Target, a DUF1844 domain-containing protein from Gammaproteobacteria: MKNEKDYTPADEKALALSFAMTALIKTLAHQKHLDMDLLFKDLSGARRRLESLGEDGAAKLLGAFAESLQAVE

Starting design, an 84-residue minibinder: SSKEKLLRYLRNAKKEIRKIIKDLKEGKLPPRRGKLAILFKANLIDTVEDLVEDPDEEIKEEFKEAKELIKEALDLVEYLRKNQ

This is the structural model for those sequences.
């Protein structure tokens, strides 16, 4: 059975980018180079840009990601 | 408080993982889709855990429980893939 996968190359890209982004965040935090307040401000801006582009689903997901990080503040 | 926010996050994360496990067991969620959802959540939980400073025993227990659920879900995914 060659095609038993039920998700796409786009799904794999999303997973890889999520891991890359969190690795970057951890690296910057460990180096004391991460301004969490500025990060939250920029994530909020990115969420709003997605909303203005009509990508409400992606904006909601980005909001959930941001809330996960805010749990530690 | 920040501890209250963290507890709320972890409790909600556990609730969501339990729903994925239930949906997998009931055949409502294909194993590959379930694995994807679990991996996104596991990555975020791991990142949050890495950023938390000086967690107390209550917070440590919540992380432990969330990780146990993640392992259960991934084991279930593997079982389902092998038994198609």
């Amino acid at each position: 059975m060659k095609n038993e996968k039920d998700y796409t190359p786009a799904d794999e890209k999303a997973l890889a980018l999520s891991f890359a982004m969190t690795a970057l965040i951890k690296t910057l935090a460990h180096q004391k180079h991460l301004d969490m307040d500025l990060l939250f401000k920029d994530l909020s801006g990115a969420r709003r840009r997605l909303e203005s582009l009509g990508e409400d689903g992606a904006a909601k997901l980005l909001g959930a990601f941001a809330e996960s990080l805010q749990a530690v503040e | 408080s920040s501890k209250e926010k963290l507890l709320r996050y972890l409790r909600n994360a556990k609730k969501e993982i339990r729903k994925i496990i239930k949906d997998l067991k009931e055949g409502k969620l294909p194993p590959r889709r379930g694995k994807l959802a679990i991996l996104f959540k596991a990555n975020l939980i791991d990142t949050v855990e890495d950023l938390v400073e000086d967690p107390d025993e209550e917070i440590k227990e919540e992380f432990k429980e969330a990780k146990e659920l993640i392992k259960e879900a991934l084991d279930l995914v593997e079982y389902l893939r092998k038994n198609q």

The site on the target comprises a loop around D6 and Y7, a helical stretch from D11 to H30, and another from F65 to V72. All structures and binding outcomes described here come from computation, not measurement.

Helix 2 of the starting binder supplies most of the interface. At one end, its R32 and R33 lie against the target loop, and R33 forms a salt bridge with target D11. Binder L36, L39 and F40 gather around target L15, while binder N43 hydrogen-bonds to target S18 and T22. Farther along, binder D46 and D50 pair with target K26 and H30, respectively. Binder L44, V48, L51 and V52, together with Y9 of helix 1, cover the target's F65 to V72 stretch.

Each design is made from, and compared with, the best one so far, called the reference. Mutations always refer to the binder.

Design 1 carries K5Y and F40W, and its predicted binding is essentially unchanged. In helix 1, Y5 gains a hydrogen bond to target Q70, which the lysine only grazes, and binder Y9 gains one to target S68. W40 keeps the phenylalanine's contact with target S18 but loses A14 and L15. The gains and losses may offset each other, and neither mutation is kept.

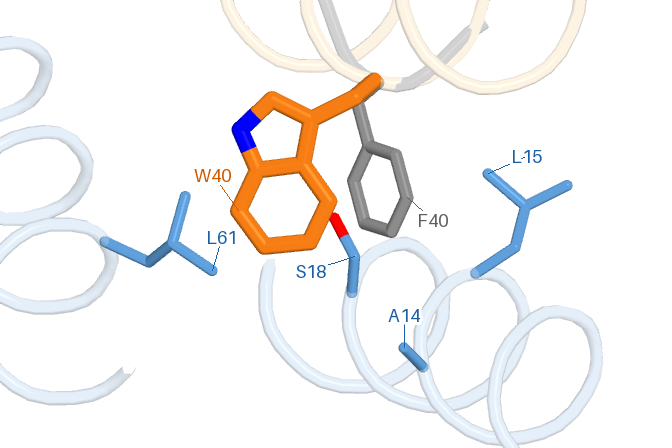
F40W beside target A14, L15 and S18, with the old side chain in gray, the new one in orange and target residues in blue. Dashes in these pictures mark polar contacts in a single prediction; the discussion ignores those that don't recur across predictions.

In design 2, L36I, F40L and L44G are predicted to destabilize the complex severely. In the reference, L36 and F40 share target L15, and L44 rests on target F65. The mutant cannot be placed reliably, so its contacts are unknown. Glycine removes a side chain and tends to loosen a helix, making it a plausible cause, though not an isolated one.

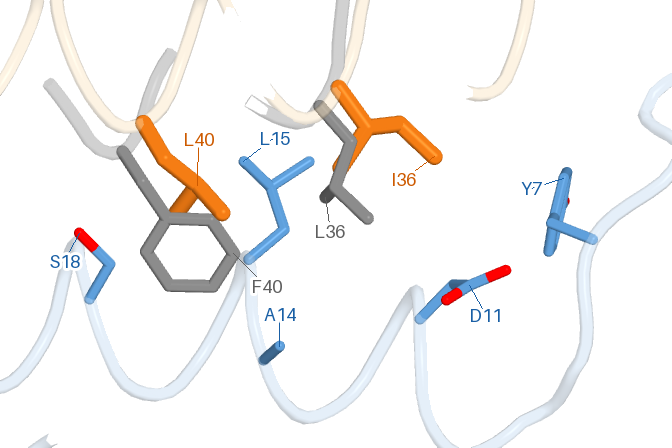
F40L and L36I with target D11, A14, L15 and S18.

The modelled interaction gets weaker in design 3, which combines L6V and D50Q. Position 6 only skims target A71 with either side chain. Q50 stays against target K26 but loses the aspartate's packing and hydrogen bond with H30, suggesting that a short, acidic side chain suits this lysine and histidine pair better.

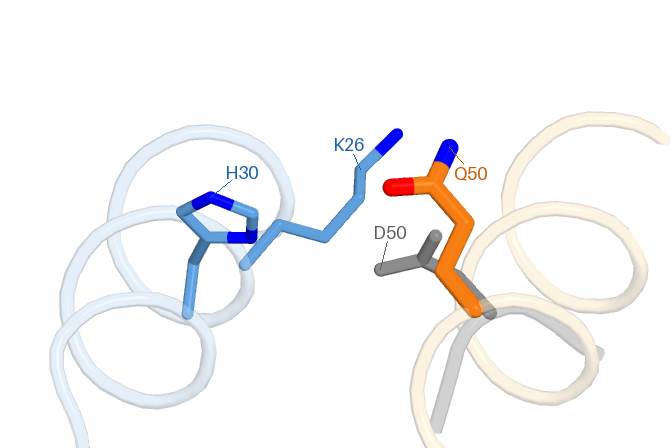
D50Q next to target K26 and H30.

Design 4 introduces R33H, F40R and N43H, which are expected to reduce affinity sharply. No dependable binding geometry emerges. The mutations replace the residue paired with target D11, put a charge where phenylalanine covers target A14 and L15, and remove the amide bonded to target S18 and T22. Any of these could contribute.

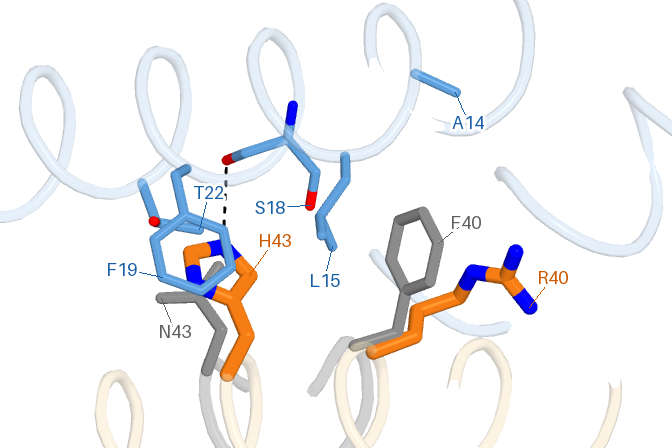
N43H and F40R along target A14, L15, S18, F19 and T22.

T47S and D50E, in design 5, are predicted to diminish binding greatly. Reference T47 sits against target T22 and K26, and D50 reaches K26 and H30. The new contacts are uncertain, but the cost of removing a methyl group and lengthening an acid suggests a close fit at this end of helix 2.

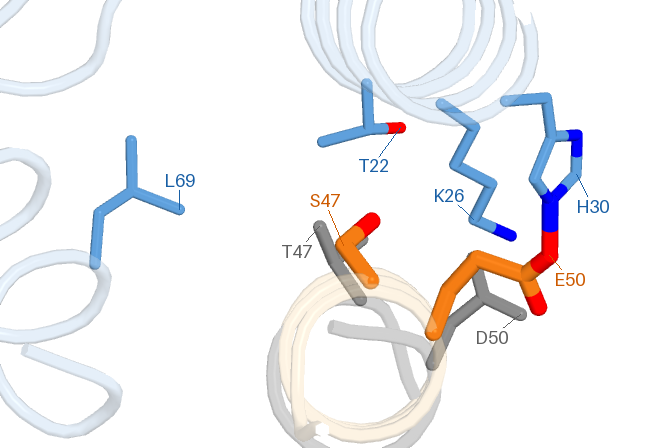
D50E and T47S facing target T22, K26 and H30.

With R32Y, R33H and N43M in design 6, the modelled interaction gets much weaker, and the binder has no clear placement. The original arginines both meet target D6 and Y7. Methionine cannot reproduce the hydrogen bonds from N43 to target S18 and T22, which may account for part of the loss.

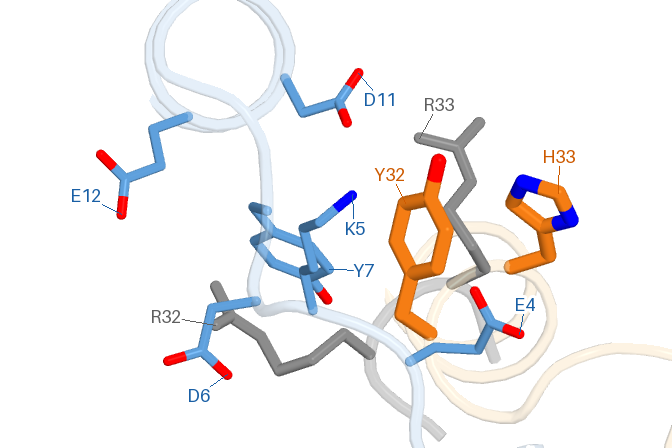
R32Y and R33H near target D6, Y7 and D11.

Design 7 pairs Y9H with R33L and is predicted to destabilize the complex markedly. It alters separate regions: Y9 lies on target S68 and A71, whereas R33 engages the target loop and D11. Leucine cannot form the salt bridge, but without a trustworthy structure the loss cannot be assigned to either mutation.

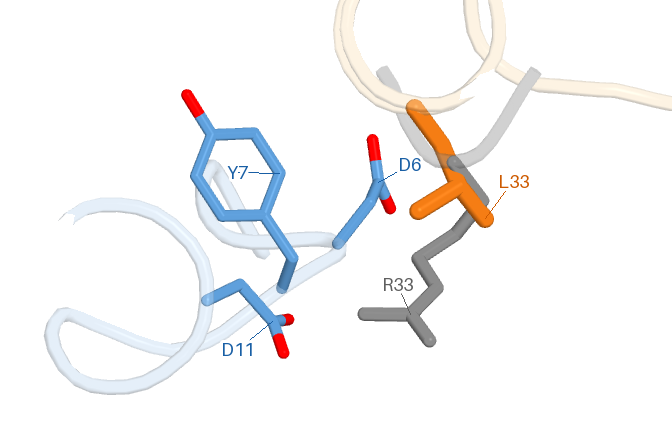
R33L with target D6, Y7 and D11.

S2D and D50H are expected to reduce affinity in design 8, whose bound geometry is unresolved. S2, in helix 1, hardly reaches target A71 and E73. D50 is more engaged, and losing its carboxylate beside target K26 and H30 is a possible explanation, as in design 3.

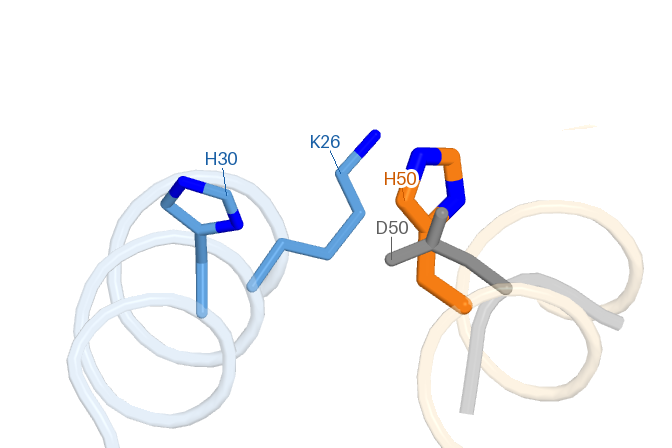
D50H beside target K26 and H30.

Design 9, with R33K, F40Y and L44I, leaves predicted affinity about where it was. K33 loses the salt bridge to target D11 and only brushes D6. Y40 retains target A14, L15 and S18 and adds a hydrogen bond to the L15 backbone, while I44 still meets target F65. The salt bridge appears dispensable in this combination, and the reference stays the same.

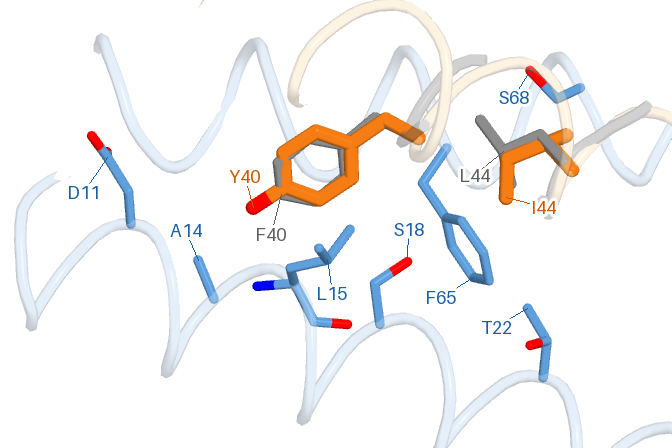
F40Y and L44I among target A14, L15, S18 and F65.

In design 10, S2L and L39Y are predicted to diminish binding. S2 is peripheral in the reference, whereas L39 contacts target L15. A tyrosine may be too bulky there, although the mutant complex is too uncertain to show this.

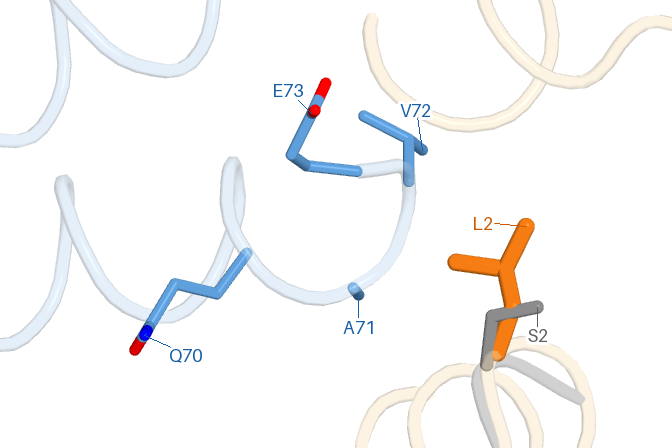
S2L near target Q70, A71, V72 and E73.

Design 11 places S2H and K5F in helix 1, and the modelled interaction gets weaker. Both original residues are only marginally in contact. H2 now lies against target V72 and E73 and hydrogen-bonds to the E73 backbone, while F5 rests on target Q70 and A71. These added contacts do not explain the outcome.

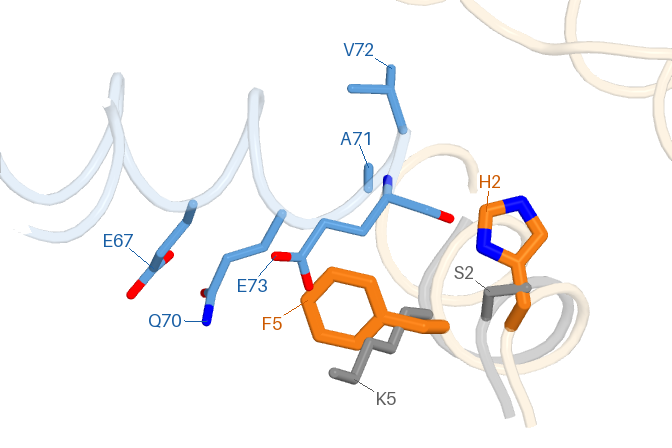
S2H and K5F alongside target Q70, A71, V72 and E73.

P30K, D50E and L51M make up design 12, which is predicted to destabilize the complex. In the reference, loop residue P30 touches target D6, D50 bonds to target H30, and L51 meets target V72. Their replacements cannot be located with confidence. D50E is shared with design 5, hinting that negative charge alone is not enough at this position.

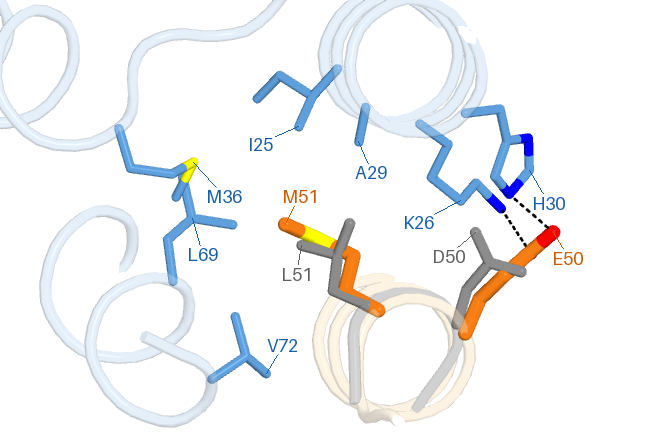
L51M and D50E with target K26, H30 and V72.

Design 13 carries R32Y and L44R, with little expected effect on affinity. Y32 adds target E4 to the arginine's contacts with D6 and Y7, while binder P30 loses D6. R44 keeps target F65 and reaches S68, perhaps because its long aliphatic stem can stand in for leucine. Neither mutation is carried forward.

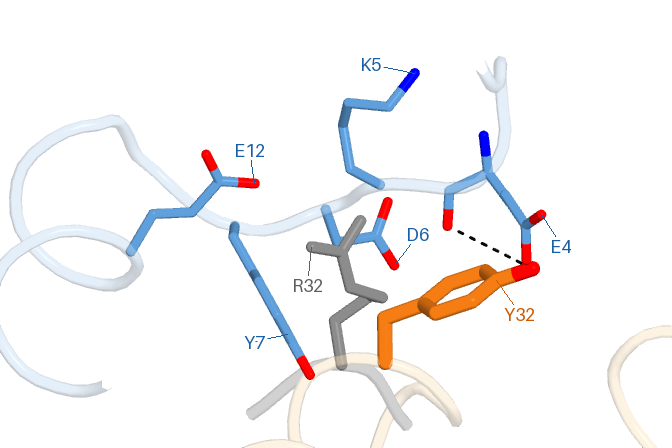
R32Y at the target loop of E4, K5, D6 and Y7.

Combining R32Y with N43Y, design 14 is predicted to diminish binding substantially and yields no reliable complex. Because Y32 is accommodated at the target loop in design 13, suspicion falls on N43Y. An aromatic ring probably fits poorly where the small amide bonds to target S18 and T22 and nestles against F19.

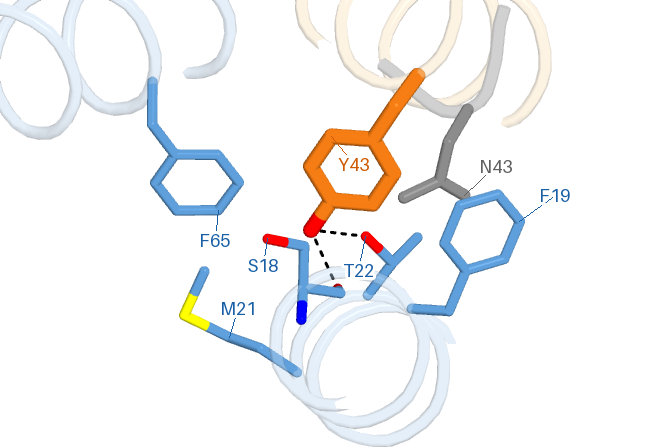
N43Y among target S18, F19, T22 and F65.

The modelled interaction holds roughly steady in design 15, with R32Y, R33E and F40M. Y32 maintains contact with target D6 and Y7, E33 has no persistent partner, and M40 keeps target L15 and S18 but not A14. Binder P30 leaves target D6, which gains a salt bridge from binder R81 in helix 3, possibly compensating for the one lost at target D11. The starting design remains the reference.

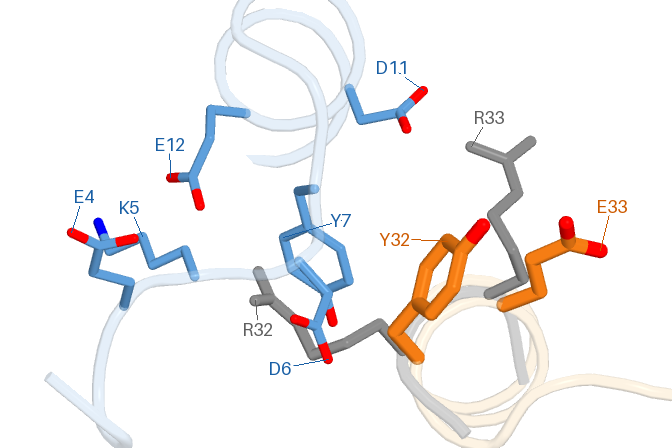
R32Y and R33E near target D6, Y7 and D11.

Design 16 contains N43I and V52I and is expected to reduce affinity. Its contacts cannot be established. V52, in the loop after helix 2, originally touches target V72, and isoleucine preserves its nonpolar character. N43I is the larger chemical change, removing a hydrogen-bonding partner for target S18 and T22, and seems the likelier cause.

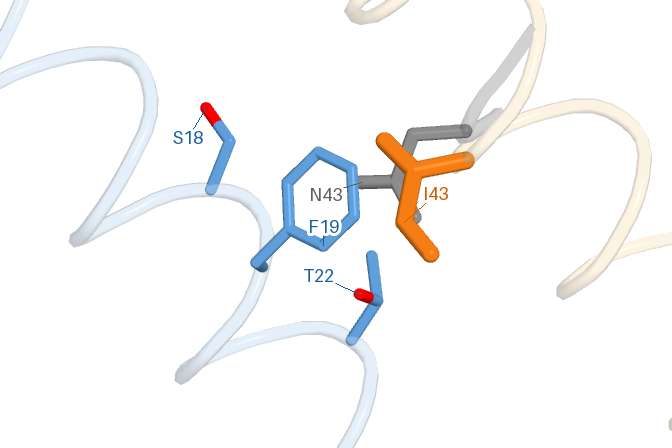
N43I facing target S18, F19 and T22.

In design 17, Y9F and R32I are predicted to stabilize the complex. F9 covers target S68 and A71 as the tyrosine does. I32 retains target D6 and Y7 and adds E4, while binder L44 gains target S68 and binder P30 loses D6. A compact nonpolar residue may sit well against the target's Y7 ring, but design 13 makes similar contacts without a gain, so the cause is not settled. Both mutations enter the new reference.

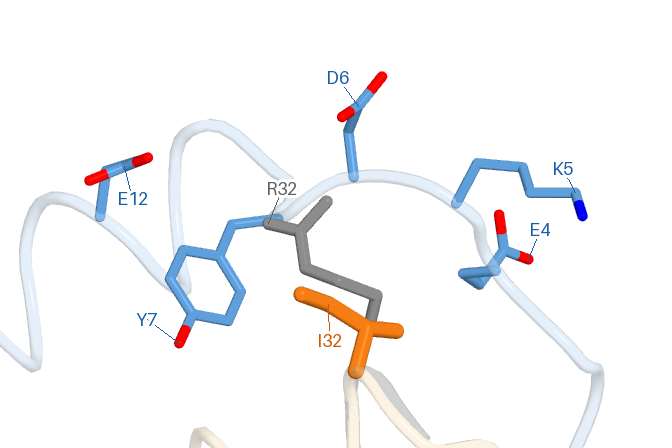
R32I at the target loop of E4, K5, D6 and Y7.

Design 18 adds F40L and L44M, which are expected to enhance affinity. L40 keeps target L15 but gives up A14 and S18, and binder D50 loses its packing against target H30. M44 extends beyond the leucine's contacts, target F65 and S68, to L69. The flexible methionine may fill this largely nonpolar patch more completely. This design becomes the reference, and it shows that F40L, also present in design 2, can be accommodated.

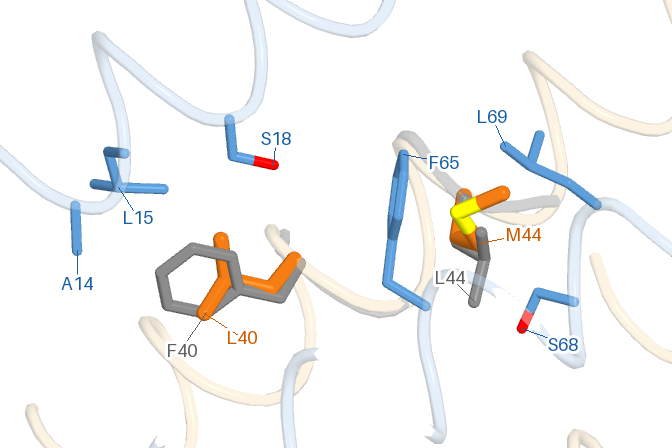
F40L and L44M with target L15, S18, F65, S68 and L69.

F9H, V48M and V52L, in design 19, are predicted to boost binding. H9 preserves the phenylalanine's contacts with target S68 and A71, adds E67 and hydrogen-bonds to S68. M48 spans target S68 and V72, where the reference valine meets only V72, and L52 turns a glancing contact with V72 into close packing. Binder L6 also settles against target A71 and V72. Fuller coverage of this helix probably underlies the gain, and all three mutations are kept. Histidine at position 9 also occurs in design 7, so that loss may reflect R33L or the different background.

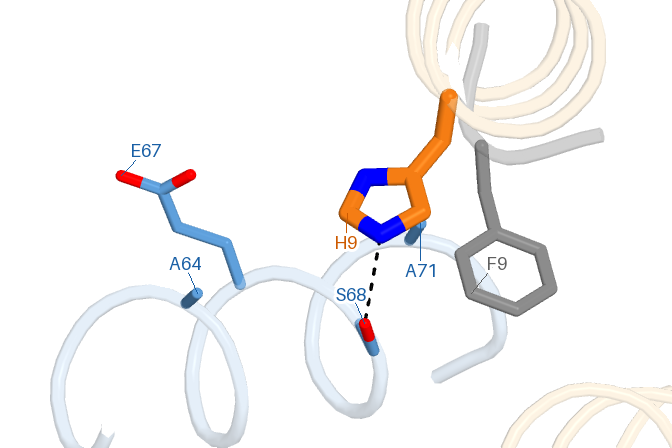
F9H beside target A64, E67, S68 and A71.

Design 19 is the best overall, with a confidently modelled interface and predicted binding far stronger than at the start. It carries Y9H, R32I, F40L, L44M, V48M and V52L.

Final sequence: SSKEKLLRHLRNAKKEIRKIIKDLKEGKLPPIRGKLAILLKANMIDTMEDLLEDPDEEIKEEFKEAKELIKEALDLVEYLRKNQ

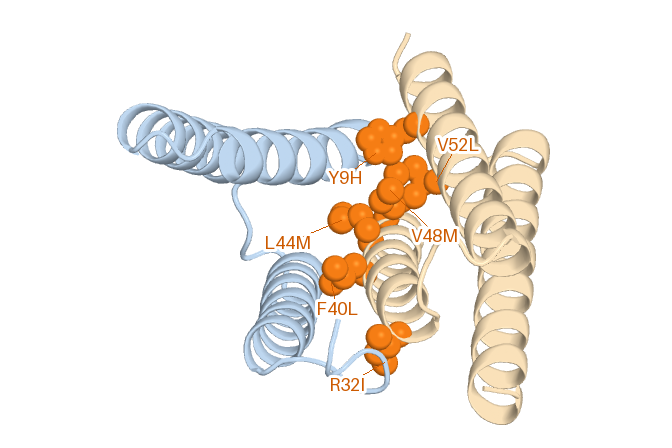
The whole final complex, with the target in pale blue, the binder in pale orange and side chains that differ from the start as orange spheres.

For this target, the predictions favor a binder that preserves the polar contacts of helix 2: N43 against target S18 and T22, D46 and T47 at target K26, and D50 bonded to target H30. Every design that replaces N43, T47 or D50 has weaker predicted binding, although each also carries other mutations and D46 is untested.

Around these residues, the predictions favor nonpolar side chains: leucines at binder positions 36, 39 and 40 around target L15, isoleucine at 32 on the target loop, methionine at 44 across target F65, S68 and L69, and binder M48, L51 and L52 around target V72. Position 9 accommodates a ring over target S68 and A71, with histidine able to add a hydrogen bond. These preferences come from combinations of mutations, and the salt bridge from binder R33 appears replaceable in some of them.

The changes to avoid are bulky or nonpolar replacements for binder N43 and even conservative changes at T47 and D50. Glycine at 44, arginine at 40, tyrosine at 39 and histidine or leucine at 33 are also suspect, and extra contacts from positions 2 and 5 at the edge of the interface bring no predicted benefit in the combinations tried.